# Side-chain replacements in a minibinder against a Hymenobacter GAF domain-containing protein

The starting design was a helical minibinder of 92 residues, modelled with its first and third helices against a largely loop-built surface of a GAF domain-containing protein from Hymenobacter.

Starting design: DLEYFRKRFIRLYKRAQRFRNGDEEDPEELLRELRQLRQRLERFVRDFRRRYSDDEDQQLMQRMYQLLRAFRSLYDFVQRRYRAARRRRRDD

Target, possibly a single domain of the protein: MASSPAHPSPRPDLPTFRHVLQHQGVHAALGYLNQGTTHRYTGVFRFDGQHSRNLVLFDRYDARVRHGQAVPLVEAFCSLVGSQRESLQILNAFTDPLAQQVDTLVVSYCGVVIYDTQGQLYGTLCHYDFDLCQQIPLNLQLLEVAAPLLYETLQRAAM

Predicted complex (target, then binder):
């Protein structure tokens, strides 16, 4: 560690995330978060009792994609995030024993809980892919602080 | 039927996780099953594309390509594990 752990560049940060969210909206903000990972997708999902429903989806290979209407979303890993109310990271689903509990095609995943204003389970914010992703330091803390901001913005848009 | 392929994929990948635990399974048989099922899915996707020309089914097509990518990832994972296991037996 002769060069010591320099701040990994270039990583998304909260002030810039806030600015993008405020001025460009949720989809652009998810795209900004996606710059900190190699996962293809970043999404916000809501639990509706039977499914994890996608509200907004960013696809790094096709920025025209804004919603995951035709694809069942990562509800299996999202279910683990929701039921345990803990952030989750799956580096390789083919070797992670947690993948035995879910029937998913997702190979790499990380996600955090989104709570409503009453502290109740609302949904998840996650990165995911159907292939292995580069193992770079993942900023789960940024996802955790981004989640309530995304929630608030999504509630205002629904009005 | 895309759900058929998805369910078969899930069974095969969970079976592949068990290779880590021992010498119980024939990895060449698993690789053959994966290859055959992927080829059948590729044919299904090609036939679907010819009949339902674009646009309206773009989300379903994306789902099919995601499944094809997952099959490729699983096949590569099993193949790498099989080659590593053969290397260890030869070295022992």

Every structure and effect on binding described here came from computation, not from experiment.

On binder helix 1, Arg6, Phe9 and Ile10 covered the target segment from Asp103 to Leu105. Binder Tyr13 and Gln17 lay against target Phe94, and Lys14 formed a salt bridge with target Asp103. On helix 3, Ser73, Leu74 and Phe77 also gathered around target Phe94, while Gln66 hydrogen-bonded to target Tyr41. Each candidate was made from, and compared with, the working design, meaning the best design up to that point.

## 1. p.Gln59His + p.Leu74Trp

On binder helix 3, Gln59 grazed target Gln69, and Leu74 rested against target Phe94. With histidine and tryptophan in their places, the candidate was predicted to bind far more weakly and was discarded. No reliable pose emerged. The bulky indole may have crowded Phe94, although neither replacement was tested alone.

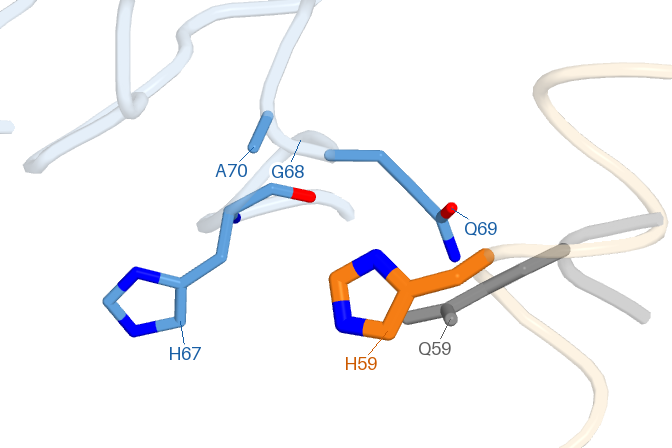
The p.Gln59His replacement near target Gln69, with the old side chain gray, the new one orange and target residues blue. In every panel, a dashed line is a polar contact in that particular model; the text follows the consensus of the predictions, so the two can differ.

## 2. p.Arg63Tyr + p.Gln66Val

Binder Arg63 had no stable partner, whereas Gln66, a turn along helix 3, hydrogen-bonded to target Tyr41 and touched Phe130. Replacing both was predicted to weaken binding, and neither change was kept. Both new residues reached target Leu73, and valine still met Phe130. Valine's side chain cannot hydrogen-bond, however, and the added nonpolar contact perhaps failed to repay that loss and others on helix 1.

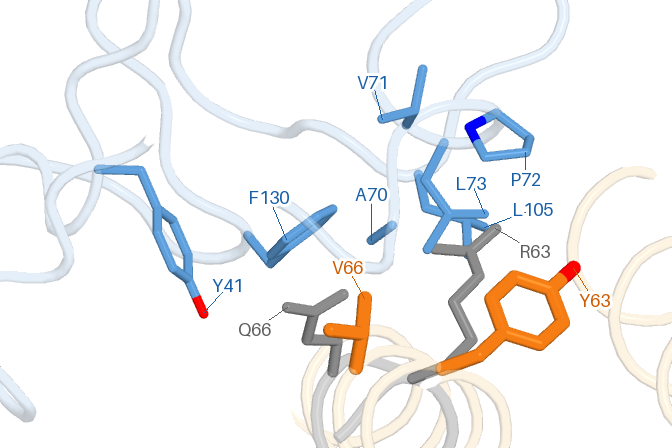
The p.Arg63Tyr + p.Gln66Val pair with target Tyr41, Leu73 and Phe130.

## 3. p.Gln62Tyr + p.Ser73Thr

Binder Gln62 made no lasting contact. Ser73, further along helix 3, touched target Phe94 and hydrogen-bonded to Asp131 and the Phe130 backbone. This candidate was predicted to bind more tightly and became the working design.

Tyr62 lay against target Tyr41 and Val65 and hydrogen-bonded to Asp59. Thr73 preserved the serine's bonds and, with an extra methyl group, also nestled against target Val107 and Asp131. Either replacement could have helped, since each added packing without sacrificing a polar interaction.

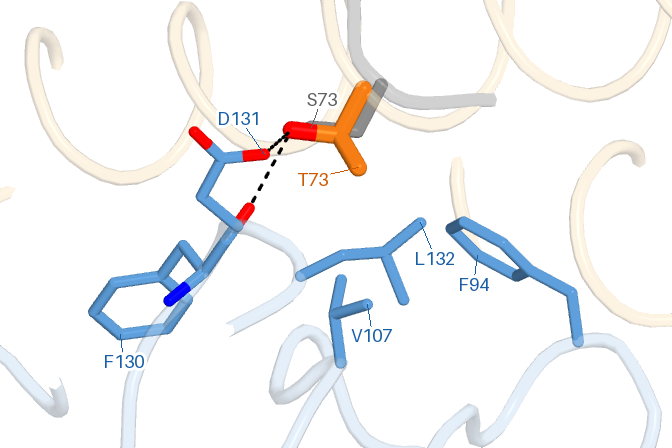
The p.Ser73Thr replacement among target Phe94, Val107, Phe130 and Asp131.

## 4. p.Arg69Phe + p.Thr73His

Binder Arg69 lay along target Phe130 and formed a salt bridge with Asp131, the same residues to which Thr73 hydrogen-bonded. Placing rings at both positions was predicted to weaken binding greatly, so the working design stood. The complex could not be modelled with confidence, leaving crowding at this site as only a possible cause.

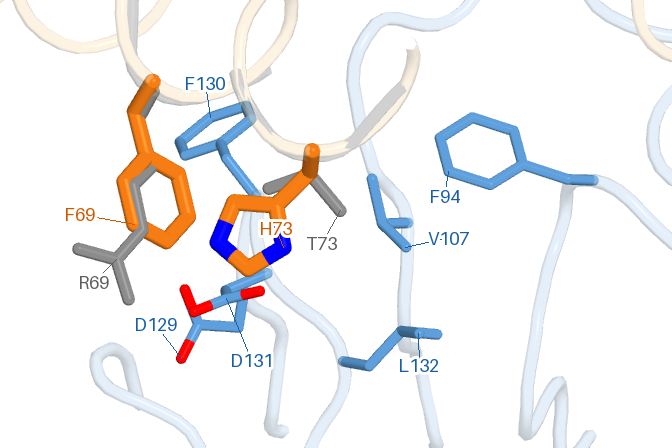
The p.Arg69Phe + p.Thr73His variant, laid onto the earlier design's pose, beside target Phe94, Phe130 and Asp131.

## 5. p.Arg69Asn

Here binder Arg69, the partner of target Phe130 and Asp131, was replaced alone. The candidate was predicted to bind much more weakly and was dropped. The short, polar asparagine only brushed those residues. Binder Tyr62 gained a hydrogen bond to target Tyr41, but Gln66 lost its own, and packing against target Val65 and Val107 disappeared. The penalty may therefore have reflected poorer seating of helix 3 more than the missing charge.

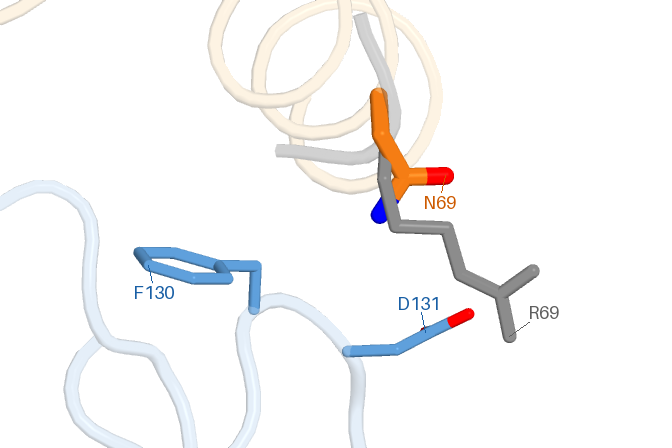
The p.Arg69Asn replacement opposite target Phe130 and Asp131.

## 6. p.Phe9Tyr

Phe9, on binder helix 1, leaned on target Leu105. Adding a hydroxyl left predicted binding essentially unchanged, and phenylalanine stayed. Tyrosine made the same contact, suggesting that the shared ring did the work.

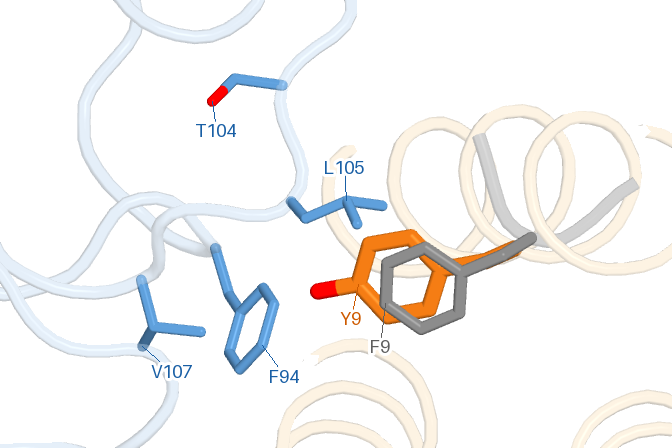
The p.Phe9Tyr replacement with target Phe94 and Leu105.

## 7. p.Tyr13Arg

In the working design, binder Tyr13 touched target Ala93, Phe94 and Ala99 and hydrogen-bonded to the Val106 backbone. Arginine at this helix 1 position was predicted to strengthen binding and was carried forward.

Arg13 remained against Phe94 and Ala99 while bonding to the backbone of target Ala99, Val102 and Thr104. Loops often expose backbone carbonyls, and a guanidinium group can donate hydrogen bonds in several directions, which probably suited this site better than a hydroxyl.

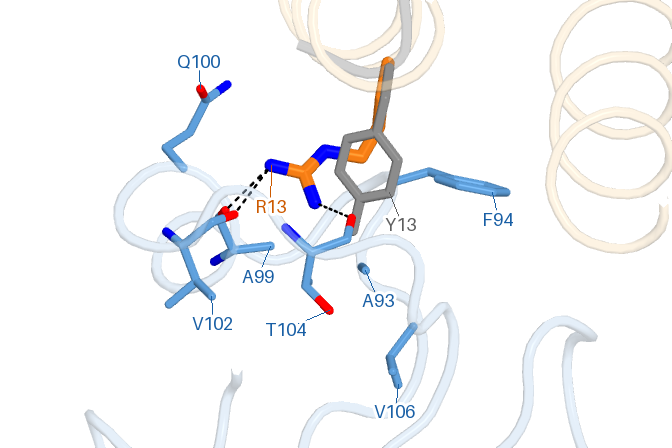
The p.Tyr13Arg replacement with target Phe94, Ala99, Val102 and Thr104.

## 8. p.Gln66Met + p.Thr73Ile

Binder Gln66 hydrogen-bonded to target Tyr41, and Thr73 to target Asp131 and the Phe130 backbone. The candidate with nonpolar residues at both sites was predicted to bind more weakly and was set aside. Met66 still touched Phe130, and Ile73 met target Phe94 and Asp131, but those hydrogen bonds were gone, as was the one from binder Tyr62 to target Asp59. Lost polar anchoring was a likely cause, though the two replacements' shares were unresolved.

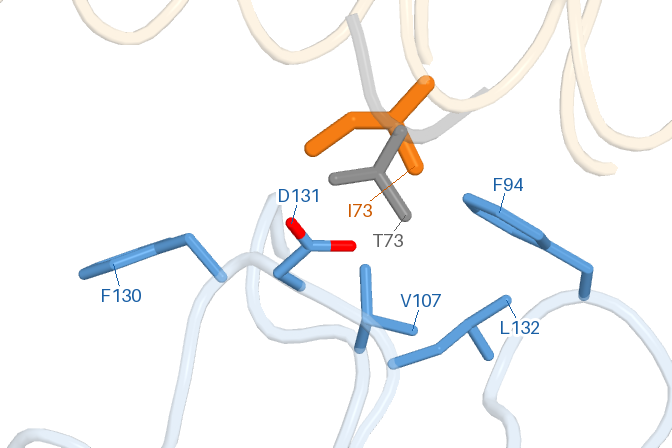
The p.Thr73Ile replacement facing target Phe94, Phe130 and Asp131.

## 9. p.Glu25Gly

Glu25 sat in a binder loop with no persistent target contact. Glycine made no appreciable difference to predicted binding and was not adopted. It too stayed clear of the target, which presumably explained the result.

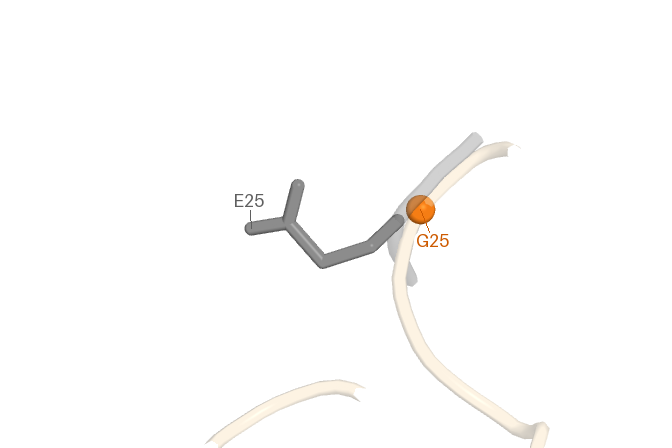
The p.Glu25Gly replacement, with no target residue near enough to draw.

## 10. p.Ala16Leu

Ala16, on binder helix 1, did not consistently reach the target. The leucine candidate was predicted to bind about as tightly, so alanine remained. The longer side chain did reach target Phe94, but apparently added little at a ring already well covered.

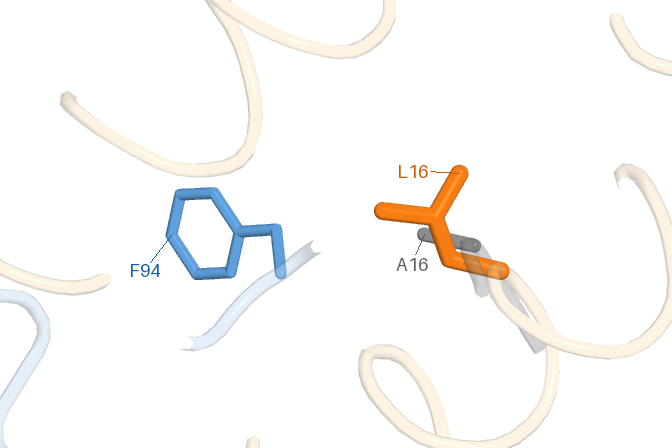
The p.Ala16Leu replacement beside target Phe94.

## 11. p.Thr73Ile + p.Phe77Glu

Besides its hydrogen bonds, binder Thr73 contacted target Phe94 and Val107, while Phe77, a turn later, covered target Phe94 and Thr95. Together the replacements were predicted to weaken binding sharply and were rejected. Ile73 touched only Phe94. Glu77 stayed on Thr95 and bonded to target Asn92, but left Phe94. Exchanging aromatic cover for a charge plausibly compounded the loss of the threonine hydroxyl.

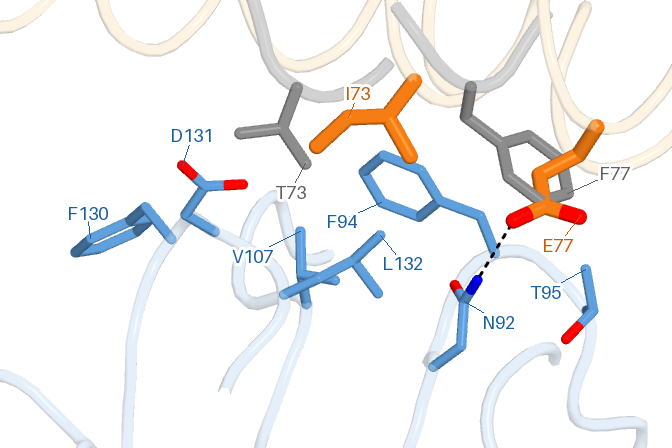
The p.Thr73Ile + p.Phe77Glu pair with target Asn92, Phe94, Thr95 and Asp131.

## 12. p.Thr73Tyr

Binder Thr73, lodged among target Phe94, Val107, Phe130 and Asp131, was next replaced on its own. The candidate was predicted to bind far more weakly, and threonine was retained. No dependable pose was obtained. Tyrosine also has a hydroxyl, but carries it beyond a large ring that was probably ill suited to this space.

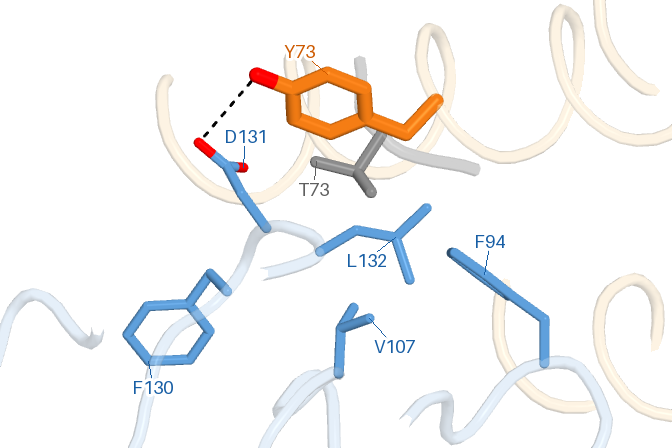
The p.Thr73Tyr replacement with target Phe94, Val107 and Asp131.

## 13. p.Arg20Leu + p.Thr73Tyr

The same replacement of Thr73 was combined with leucine at binder Arg20, which rested on target Thr95. This pair was predicted to weaken binding severely and was not kept. Leu20 only skimmed target Phe94 and Thr95. Tyr73 touched Phe94 and bonded to target Asp131, but lost Val107 and the Phe130 backbone. Binder Tyr62 and Gln66 also lost hydrogen bonds, as might happen if the ring displaced helix 3.

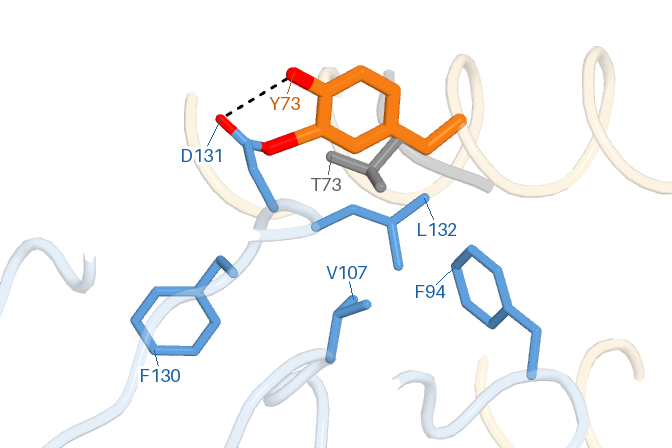
The p.Thr73Tyr replacement in this pair, near target Phe94, Phe130 and Asp131.

## 14. p.Ile10Val

On binder helix 1, Ile10 lay over target Asp103 and Thr104. Predicted binding was much the same with valine, and the working design was left alone. The smaller residue touched only Asp103, implying that the Thr104 contact contributed little.

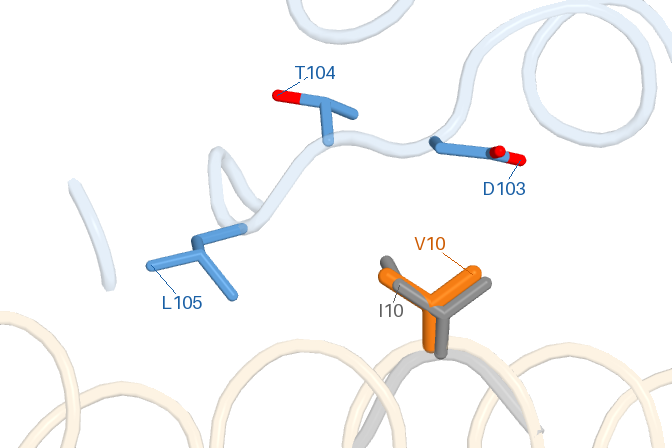
The p.Ile10Val replacement alongside target Asp103, Thr104 and Leu105.

## 15. p.Leu67Ile + p.Arg81Lys

On binder helix 3, Leu67 contacted target Leu105, and Arg81 scarcely reached target Thr95. These conservative replacements were predicted to have little effect on binding and were not carried forward. Ile67 still met Leu105, while Lys81 made no regular contact, so probably nothing important was lost.

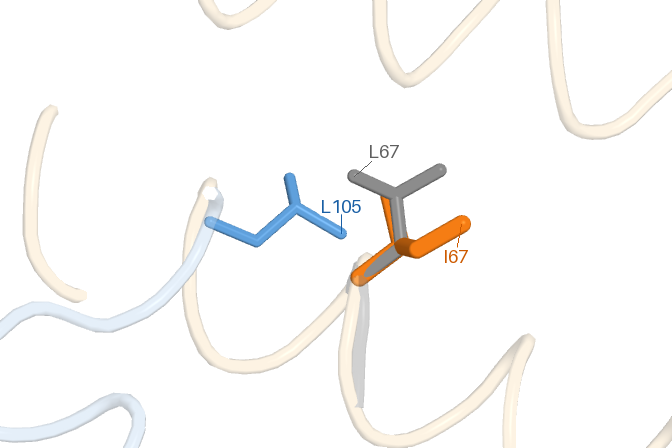
The p.Leu67Ile replacement next to target Leu105.

## 16. p.Leu67Ala + p.Arg69Thr

Binder Leu67 lay against target Leu105. Binder Arg69 touched target Phe130 and paired with Asp131, but also sat near the like-charged target Arg40. With both side chains shortened, the candidate was predicted to bind more tightly and became the working design.

Ala67 hardly reached Leu105, and Thr69 kept Phe130 without the salt bridge. Binder Lys14 also lost its bridge to target Asp103. However, binder Ala70, Gln66 and Phe9 gained packing against target Leu105, Tyr41 and Phe94, respectively. The helices may have settled closer, perhaps helped by reduced repulsion from Arg40. Charge removal alone seemed insufficient, given the asparagine in candidate 5, and neither replacement could be credited separately.

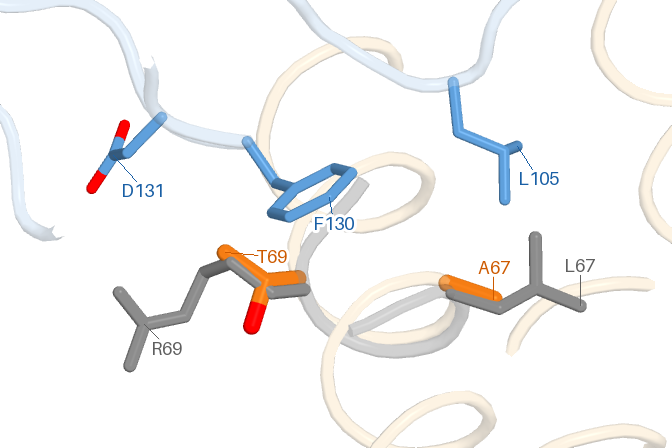
The p.Leu67Ala + p.Arg69Thr pair with target Leu105, Phe130 and Asp131.

## 17. p.Gln17Phe + p.Leu74Phe

Binder Gln17 hydrogen-bonded to target Gln100 and the Thr95 backbone, and Leu74 adjoined target Phe94. Phenylalanine at both sites left predicted binding about level, and the pair was not adopted. Phe17 spread over target Thr95, Pro97 and Gln100, Phe74 maintained the Phe94 contact, and binder Arg13 gained a bond to Gln100. These gains may have balanced the lost glutamine bonds.

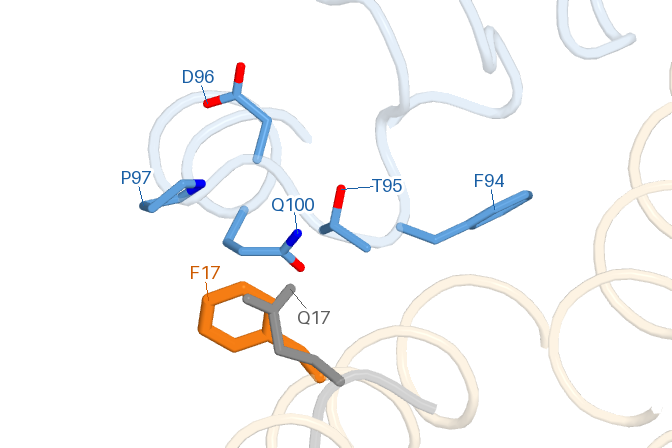
The p.Gln17Phe replacement near target Thr95, Pro97 and Gln100.

## The final design and the target's preferences

Candidate 16 was the best overall and was predicted to bind far more tightly than the starting design. It carried p.Tyr13Arg + p.Gln62Tyr + p.Leu67Ala + p.Arg69Thr + p.Ser73Thr, and its interface was modelled with confidence.

Final design: DLEYFRKRFIRLRKRAQRFRNGDEEDPEELLRELRQLRQRLERFVRDFRRRYSDDEDQQLMYRMYQALTAFRTLYDFVQRRYRAARRRRRDD

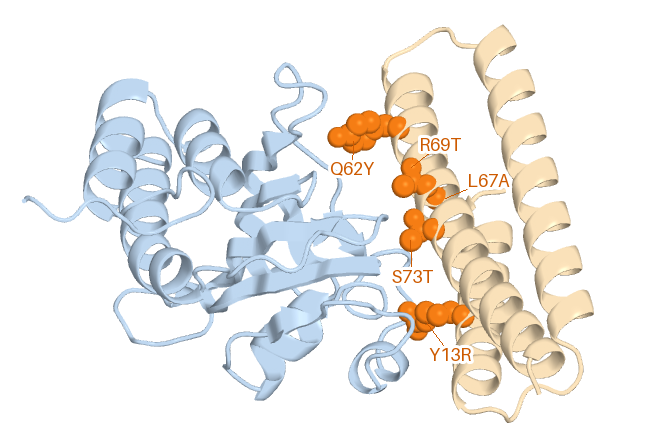
The final complex, with the target pale blue, the binder pale orange and side chains differing from the start as orange spheres.

The predictions favored nonpolar cover for target Phe94 and Leu105, supplied by binder Phe9, Ala70, Leu74 and Phe77, with hydrogen bonds around it. On helix 1, they preferred arginine at position 13, a long donor able to engage the target's loop backbone. On helix 3, they favored a compact hydroxyl-bearing residue at 73 for target Phe130 and Asp131. Paired replacements also supported tyrosine at 62 and glutamine at 66 near target Tyr41, and alanine at 67 together with threonine at 69.

The replacements tried at binder positions 9, 10, 16 and 25 offered no predicted advantage. The predictions argued directly against tyrosine at 73 and asparagine at 69. Less certainly, because the changes came in pairs, they disfavored nonpolar residues at 66 and 73, tryptophan at 74, and an acidic side chain in place of the aromatic ring at 77.